Q: What is the target, and how does the starting design sit on it?

The target is a DUF4326 domain-containing protein from Actinomycetes: MAGKRLQQSRRRGGHLPPGAKSVAGTSRWANPYRPPSGQRSPEANAAAVAAYRKYLAEHPELVEQAREELAGHDLACYCAPDLPCHVDVLLEILASDTKETA

The starting binder is a 125-residue nanobody: QVQLVESGGGSVQAGGSLRLSCAASGSISDLDVLGWFRQAPGKEREGVAALDTETRRTYYANSVKGRFTVSLDNAKNTVYLQMNSLKPEDTALYYCAAFRVLGYYSGKPDSSWYWGQGTQVTVSA

Predicted structure:
């Protein structure tokens, strides 16, 4: 069962709902290829997502850990909801997840 | 190497339409993201629209959402920007851009952006 994408706040008093998990910042699922801080554009974000997708293809152990730890949880990042984000890649993987991959 | 050549720029009255084309020299399916940037005189270059070639999802800057459409024709190795309801503030030099992940070194992707030379769009009030 796949969760949904949430936008987390950097502001004081912003907290994730119970059961939600951040996949940004120091998270092991953070995108190492994300655009520099403060830079946002359709192209820069799309490029970061494309790189993240290929990164996960090269790290099947990280994908397996995500299935164990993130499945069923809402996932949060800082990106504006109308921009692509690596959270979208994780959610797609978890939504397509079947216990029959072995 | 990838070369990108834009065409389709010109002058149009406010409310009009133009379609920009960007032809790629290599296979466009080898590129990961295709997009359009623009730069008006005295301003910084800004992103306009992007297309993820794997998922075919498209993304737009808020200033053009609902008016511009990016699309891809794999057979012609060409990406398009359909610009409708043009405004004077859309006046700019429009650049095609492509992003490619080239490989991995020490667990990090090697990647590159490729740029066209630009095509001018001028929108008269």
């Amino acid at each position: 069962m796949a969760g949904k994408r949430l936008q987390q706040s950097r502001r004081r008093g912003g907290h994730l709902p119970p059961g939600a998990k951040s996949v940004a910042g120091t998270s092991r699922w953070a995108n190492p290829y994300r655009p520099p801080s403060g830079q946002r554009s359709p192209e820069a974000n799309a490029a970061a997502v494309a790189a993240y997708r290929k990164y996960l293809a090269e790290h099947p152990e990280l994908v397996e850990q995500a299935r164990e730890e993130l499945a069923g949880h809402d996932l949060a990042c800082y990106c504006a909801p109308d921009l692509p984000c690596h959270v979208d890649v994780l959610l797609e993987i978890l939504a397509s997840d079947t216990k029959e991959t072995a | 190497q990838v070369q990108l050549v834009e065409s389709g720029g010109g002058s149009v009255q406010a409310g009009g339409s133009l379609r920009l084309s960007c032809a790629a020299s290599g296979s466009i399916s080898d590129l990961d993201v295709l997009g359009w940037f623009r730069q008006a005189p005295g301003k910084e270059r800004e992103g306009v629209a992007a297309l993820d070639t794997e998922t075919r999802r498209t993304y737009y800057a808020n200033s053009v959402k609902g008016r511009f459409t990016v699309s891809l024709d794999n057979a012609k190795n060409t990406v398009y920007l359909q610009m409708n309801s043009l405004k004077p503030e859309d006046t700019a030099l429009y650049y095609c851009a492509a992003f490619r992940v080239l490989g991995y070194y020490s667990g990090k992707p090697d990647s590159s952006w490729y740029w066209g030379q630009g095509t001018q769009v001028t929108v008269s009030a």

A: The structures are computed, and each change in binding is a prediction, with nothing measured. Numbering is sequential along each chain, not by an antibody scheme.

The nanobody lies along a target helix. Its framework holds the target's E43 through F37 and the backbone of V48 and A49, while V33 in CDR1 and Y59 in CDR2 meet the target's A46. In CDR3, F99, V101, Y104 and W113 line the helix, and residues 107 to 109 reach the target's loop residue Y33. Binder D32, D52, R57 and K65 form salt bridges with target K54, R53, E92 and D82, respectively.

Q: What does R57L/F99T do?

A: It is expected to reduce affinity sharply, and no reliable pose emerges. Leucine cannot keep the CDR2 salt bridge to the target's E92, and threonine offers less surface than F99 laid against the target's A47. Either loss could matter. The start remains the running best.

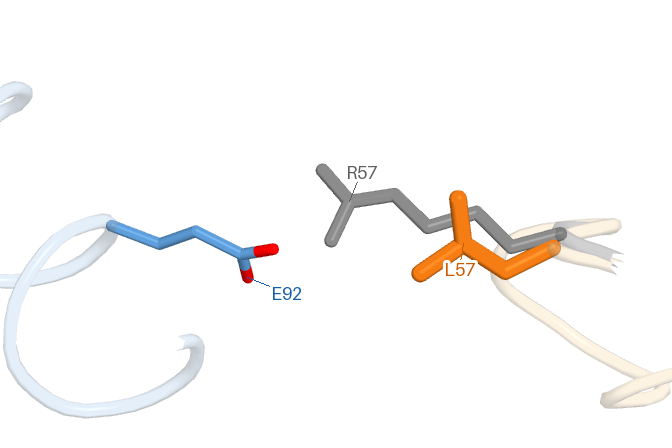
R57L near target E92, with the variant laid onto the earlier pose, the old side chain gray, the new one orange and target residues blue. Here and below, any dashes link polar atoms that lie close in one sampled model; the description keeps to bonds found in a majority of the models.

Q: And V101I/K108G/P109K, all in CDR3?

A: Predicted affinity falls, so these are dropped. I101 keeps valine's contacts with target A51 and K54, and G108 trades packing against target Y33 for a backbone hydrogen bond. K109 only grazes that ring, where proline sat against it. Binder Y104 also leaves target Y55, and the K65 salt bridge goes, so the cause may be spread out.

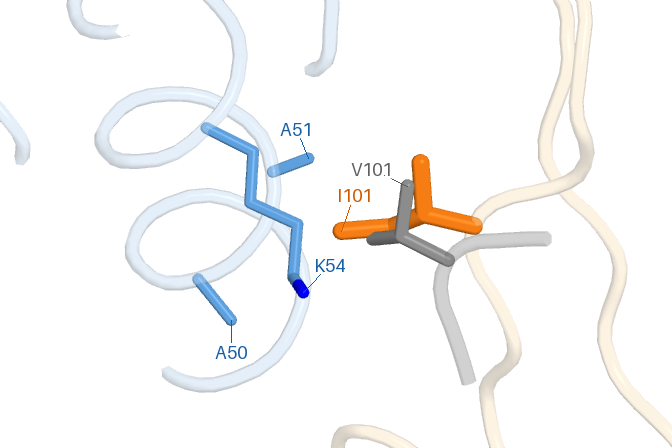
V101I beside target A50, A51 and K54.

Q: How does E54T/S106G fare?

A: This design is expected to enhance affinity and becomes the running best. Binder position 54, in CDR2, only brushes target R53 before and after, and 106, in CDR3, has no lasting contact. Nearby, F99 reaches target Y33, and V101 and Y104 gain hydrogen bonds to target K54 and A51, though G107 loses its bond to Y33. The loop may settle differently, but neither mutation can be credited alone.

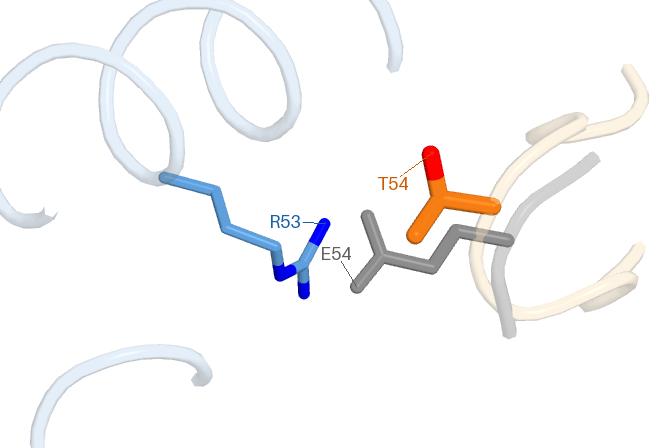
E54T next to target R53.

Q: What about F99V/Y104F/P109T?

A: A large loss of affinity is predicted, and the running best stands. V99 keeps target A47 but no longer reaches Y33. F104 lacks the hydroxyl that could bond to the target's A51 backbone, and it leaves K54 and Y55. T109 retains target Y33 but loses P32. CDR3 seems to loosen at all three positions.

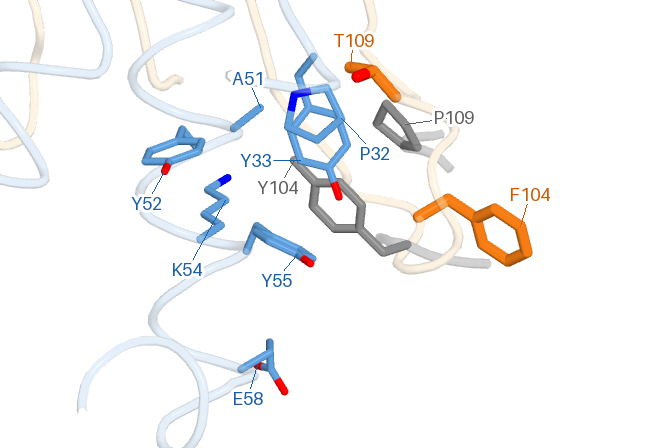
Y104F and P109T among target P32, Y33, A51, K54 and Y55.

Q: What happens with D52W/T54D/Y104W?

A: Affinity is expected to drop steeply, with no dependable model of the complex, so none is kept. In CDR2, D52 and T54 had only light contact with target A50 and R53, whereas Y104 was well seated against target A51, K54 and Y55. Two bulky tryptophans might crowd the interface, but that is conjecture without a pose.

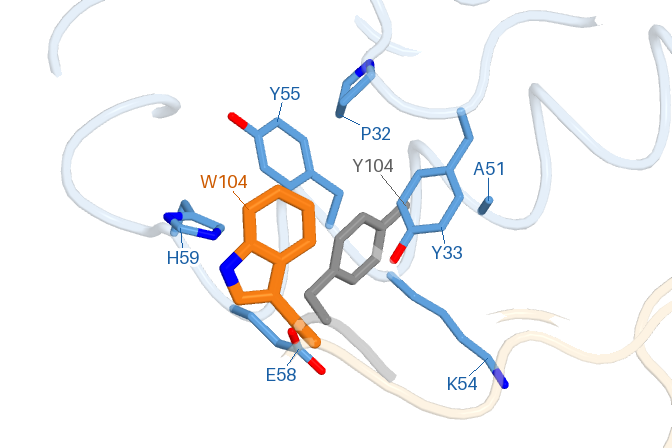
Y104W with target A51, K54, Y55 and E58.

Q: And V33A/Y104L?

A: The pair is expected to reduce affinity greatly and is discarded. The binder cannot be placed with confidence. Alanine shortens the CDR1 side chain that touched target A46, while leucine removes the ring and hydroxyl of Y104. Their separate costs are unknown.

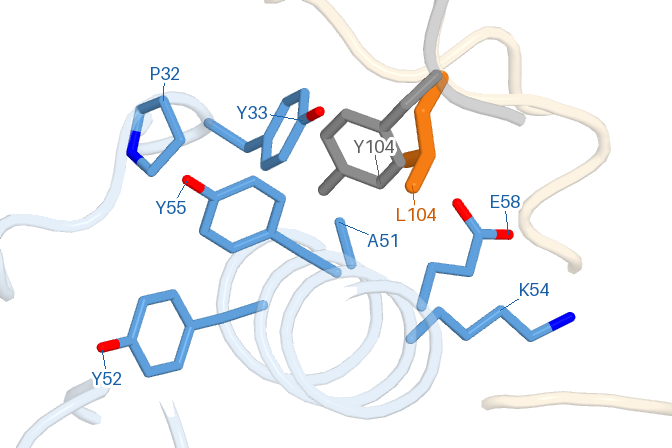
Y104L near target A51, K54 and Y55.

Q: What comes of F99V/P109F?

A: Predicted binding is much weaker, leaving the running best unchanged. V99 again loses target Y33. F109 lies against target Y33 and A51, where proline met P32 and Y33. Binder Y104 shifts toward Y33, giving up target A51 and K54, and W113 comes away from target A47. This design alone cannot show which mutation is responsible.

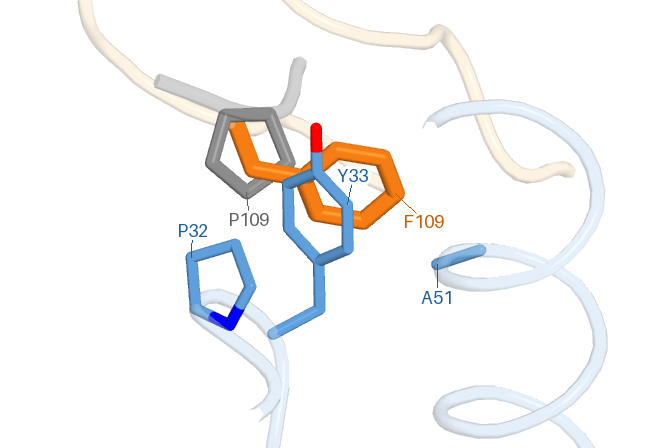
P109F with target P32, Y33 and A51.

Q: How about Y59N/V101I/W113Y?

A: These are expected to reduce affinity markedly, and none carries forward. No trustworthy pose is found. Binder Y59 covered target P42, A46 and P84, and W113 covered E43 and A47, so both replacements shrink broad contact surfaces. Isoleucine adds bulk where V101 met target A51 and K54. Any of these could contribute.

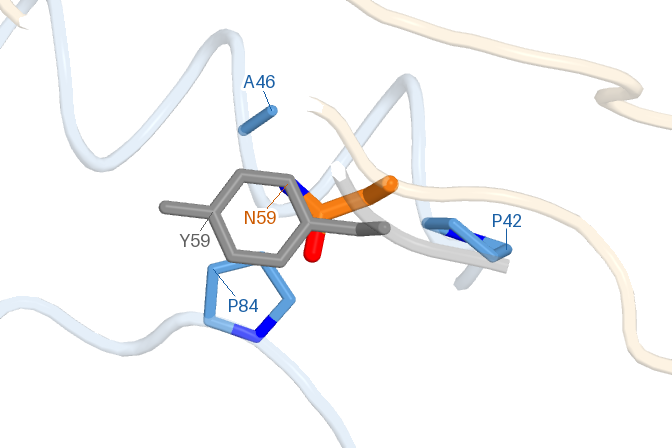
Y59N beside target P42, A46 and P84.

Q: What does P109F do by itself?

A: It is expected to enhance affinity, giving a new running best. Phenylalanine keeps proline's contacts with target P32 and Y33 and extends to A51 and Y55, apparently filling a hydrophobic patch between loop and helix. Binder Y104 trades its hydrogen bond to target A51 for a backbone bond to E58, and T54 settles against target R53. Since F99V/P109F differs only at 99, its large predicted loss points to F99V.

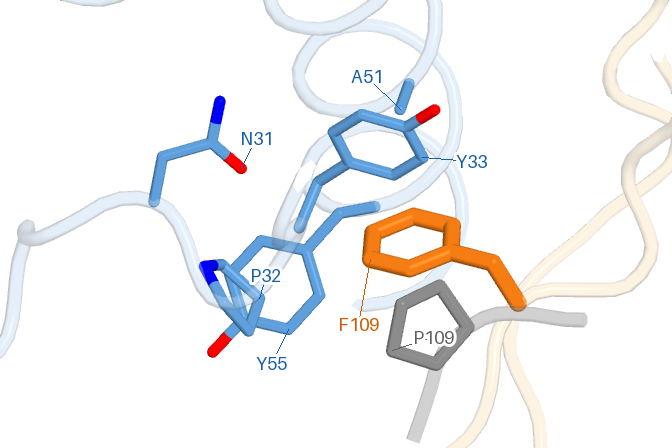
P109F among target P32, Y33, A51 and Y55.

Q: What is the effect of D52P?

A: Binding is predicted to weaken, so aspartate stays. In the running best, this CDR2 residue forms a salt bridge with target R53, while proline merely skims A46. Losing the charge pair is a plausible cause, though proline may also distort the loop. Farther off, binder F99 loses target Y33.

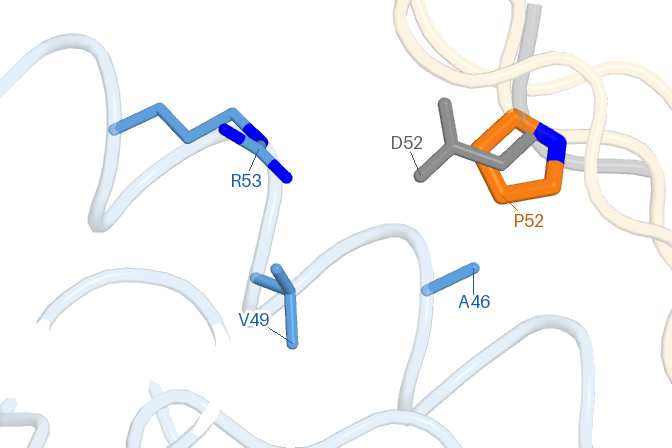
D52P near target A46, V49 and R53.

Q: And F109E?

A: Glutamate is expected to reduce affinity and is not kept. Of the target residues that F109 touched, it holds only Y33, losing P32, A51 and Y55. A charged side chain probably suits this largely nonpolar patch poorly.

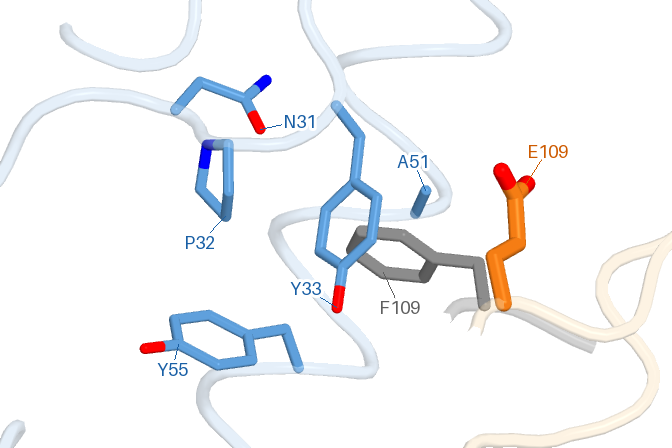
F109E with target P32, Y33, A51 and Y55.

Q: How does L102R/D110Y/S111N turn out?

A: Predicted affinity rises, and all three CDR3 mutations enter the running best. The contacts do not explain why. Position 102 stays at the fringe of target K54, 110 has no persistent contact, and 111 still only grazes target Y33. Binder Y104 even loses its contacts with target P32 and E58.

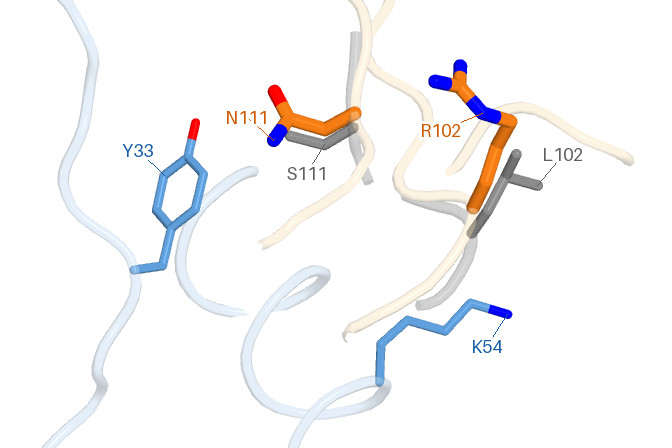
L102R and S111N near target K54 and Y33.

Q: What about F109R?

A: It is expected to reduce affinity severely, so phenylalanine remains. Arginine hydrogen-bonds to target Y33 and forms a salt bridge with E58, but abandons P32, A51 and Y55. Binder F99 also loses target Y33 and A50. The new polar links apparently cannot repay the lost nonpolar packing.

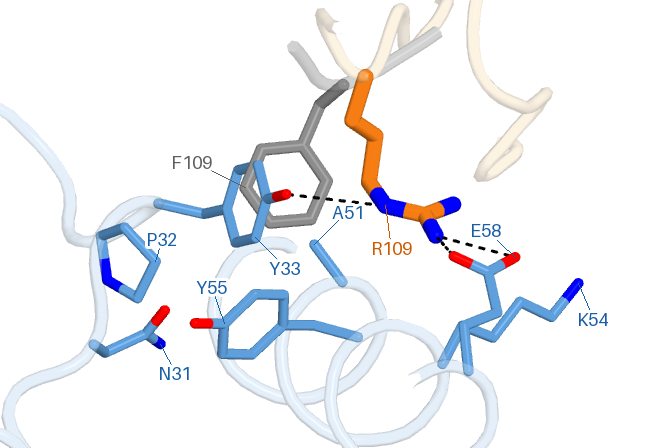
F109R among target P32, Y33, A51, Y55 and E58.

Q: What does V101Y do?

A: The prediction is lower affinity, and valine is retained. Tyrosine keeps target A51 and K54 and adds a hydrogen bond to E58, but loses A50. Binder D32 and F99 also leave target A50, and binder R57 comes close to the like-charged target R53. The larger ring may nudge the binder off the helix.

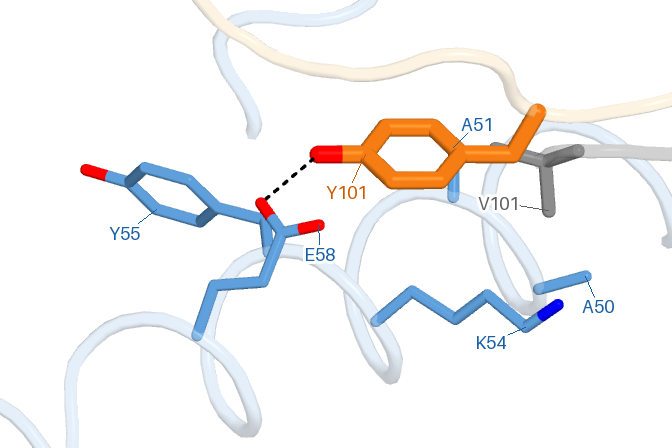
V101Y beside target A50, A51, K54 and E58.

Q: And G35N/T54R/T55R?

A: A steep fall in affinity is expected, with no credible pose, and the running best holds. Binder T54 rested against target R53 and T55 lay at its edge, so arginines there could be repelled. Asparagine also adds a side chain where G35, in CDR1, just reached target E43. These effects cannot be separated.

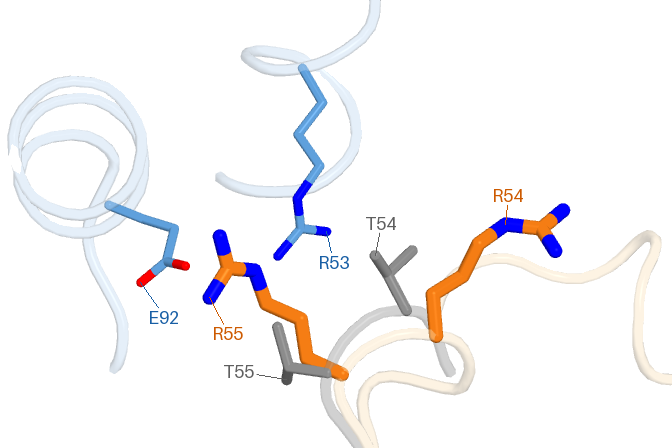
T54R and T55R near target R53 and E92, with the variant laid onto the earlier pose.

Q: How does T54E/F109V fare?

A: Together they are expected to reduce affinity, so neither is adopted. Binder E54 makes only slight contact with target R53 despite the opposite charge, where threonine sat against it. V109 keeps target Y33, A51 and Y55 and adds K54 and a backbone hydrogen bond to Y33, but loses P32. Either substitution may account for the decline.

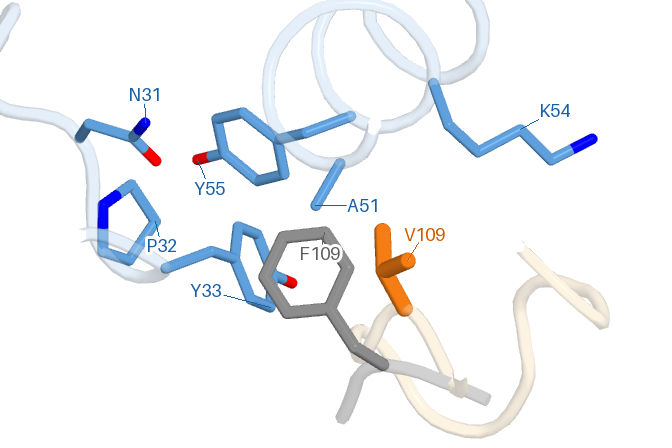
F109V with target P32, Y33, A51, K54 and Y55.

Q: Which design is best overall?

A: The one carrying E54T/L102R/S106G/P109F/D110Y/S111N, which has a confidently modelled interface and is predicted to bind far more strongly than the start: QVQLVESGGGSVQAGGSLRLSCAASGSISDLDVLGWFRQAPGKEREGVAALDTTTRRTYYANSVKGRFTVSLDNAKNTVYLQMNSLKPEDTALYYCAAFRVRGYYGGKFYNSWYWGQGTQVTVSA

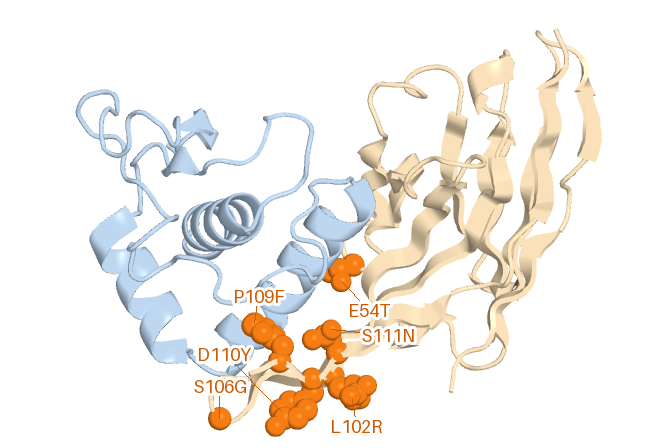
The whole final complex, with the target pale blue, the binder pale orange and side chains that differ from the start as orange spheres.

Q: What does this target want from a binder?

A: The predictions favor close nonpolar packing along the target's alanine-rich helix and the neighboring loop at P32 and Y33. The clearest preferences are in the binder's CDR3: phenylalanine at 109 to span loop and helix, phenylalanine at 99 against target Y33, A47 and A50, and a compact valine at 101. In CDR2, they favor aspartate at 52, paired with target R53.

The binder's V33, Y59, Y104 and W113 also carry the modelled interface, along with T54 and the framework contacts to target E43 and D82. Keeping those side chains is the cautious choice, although they were changed only in combinations, as were the favored G106, R102, Y110 and N111.

The predictions argue against a charge at binder position 109, shrinking 99 to valine, enlarging 101 to tyrosine or putting proline at 52, and less certainly against positive charge near target R53. At 101 and 109, added hydrogen bonds or salt bridges do not appear to compensate for disturbed packing.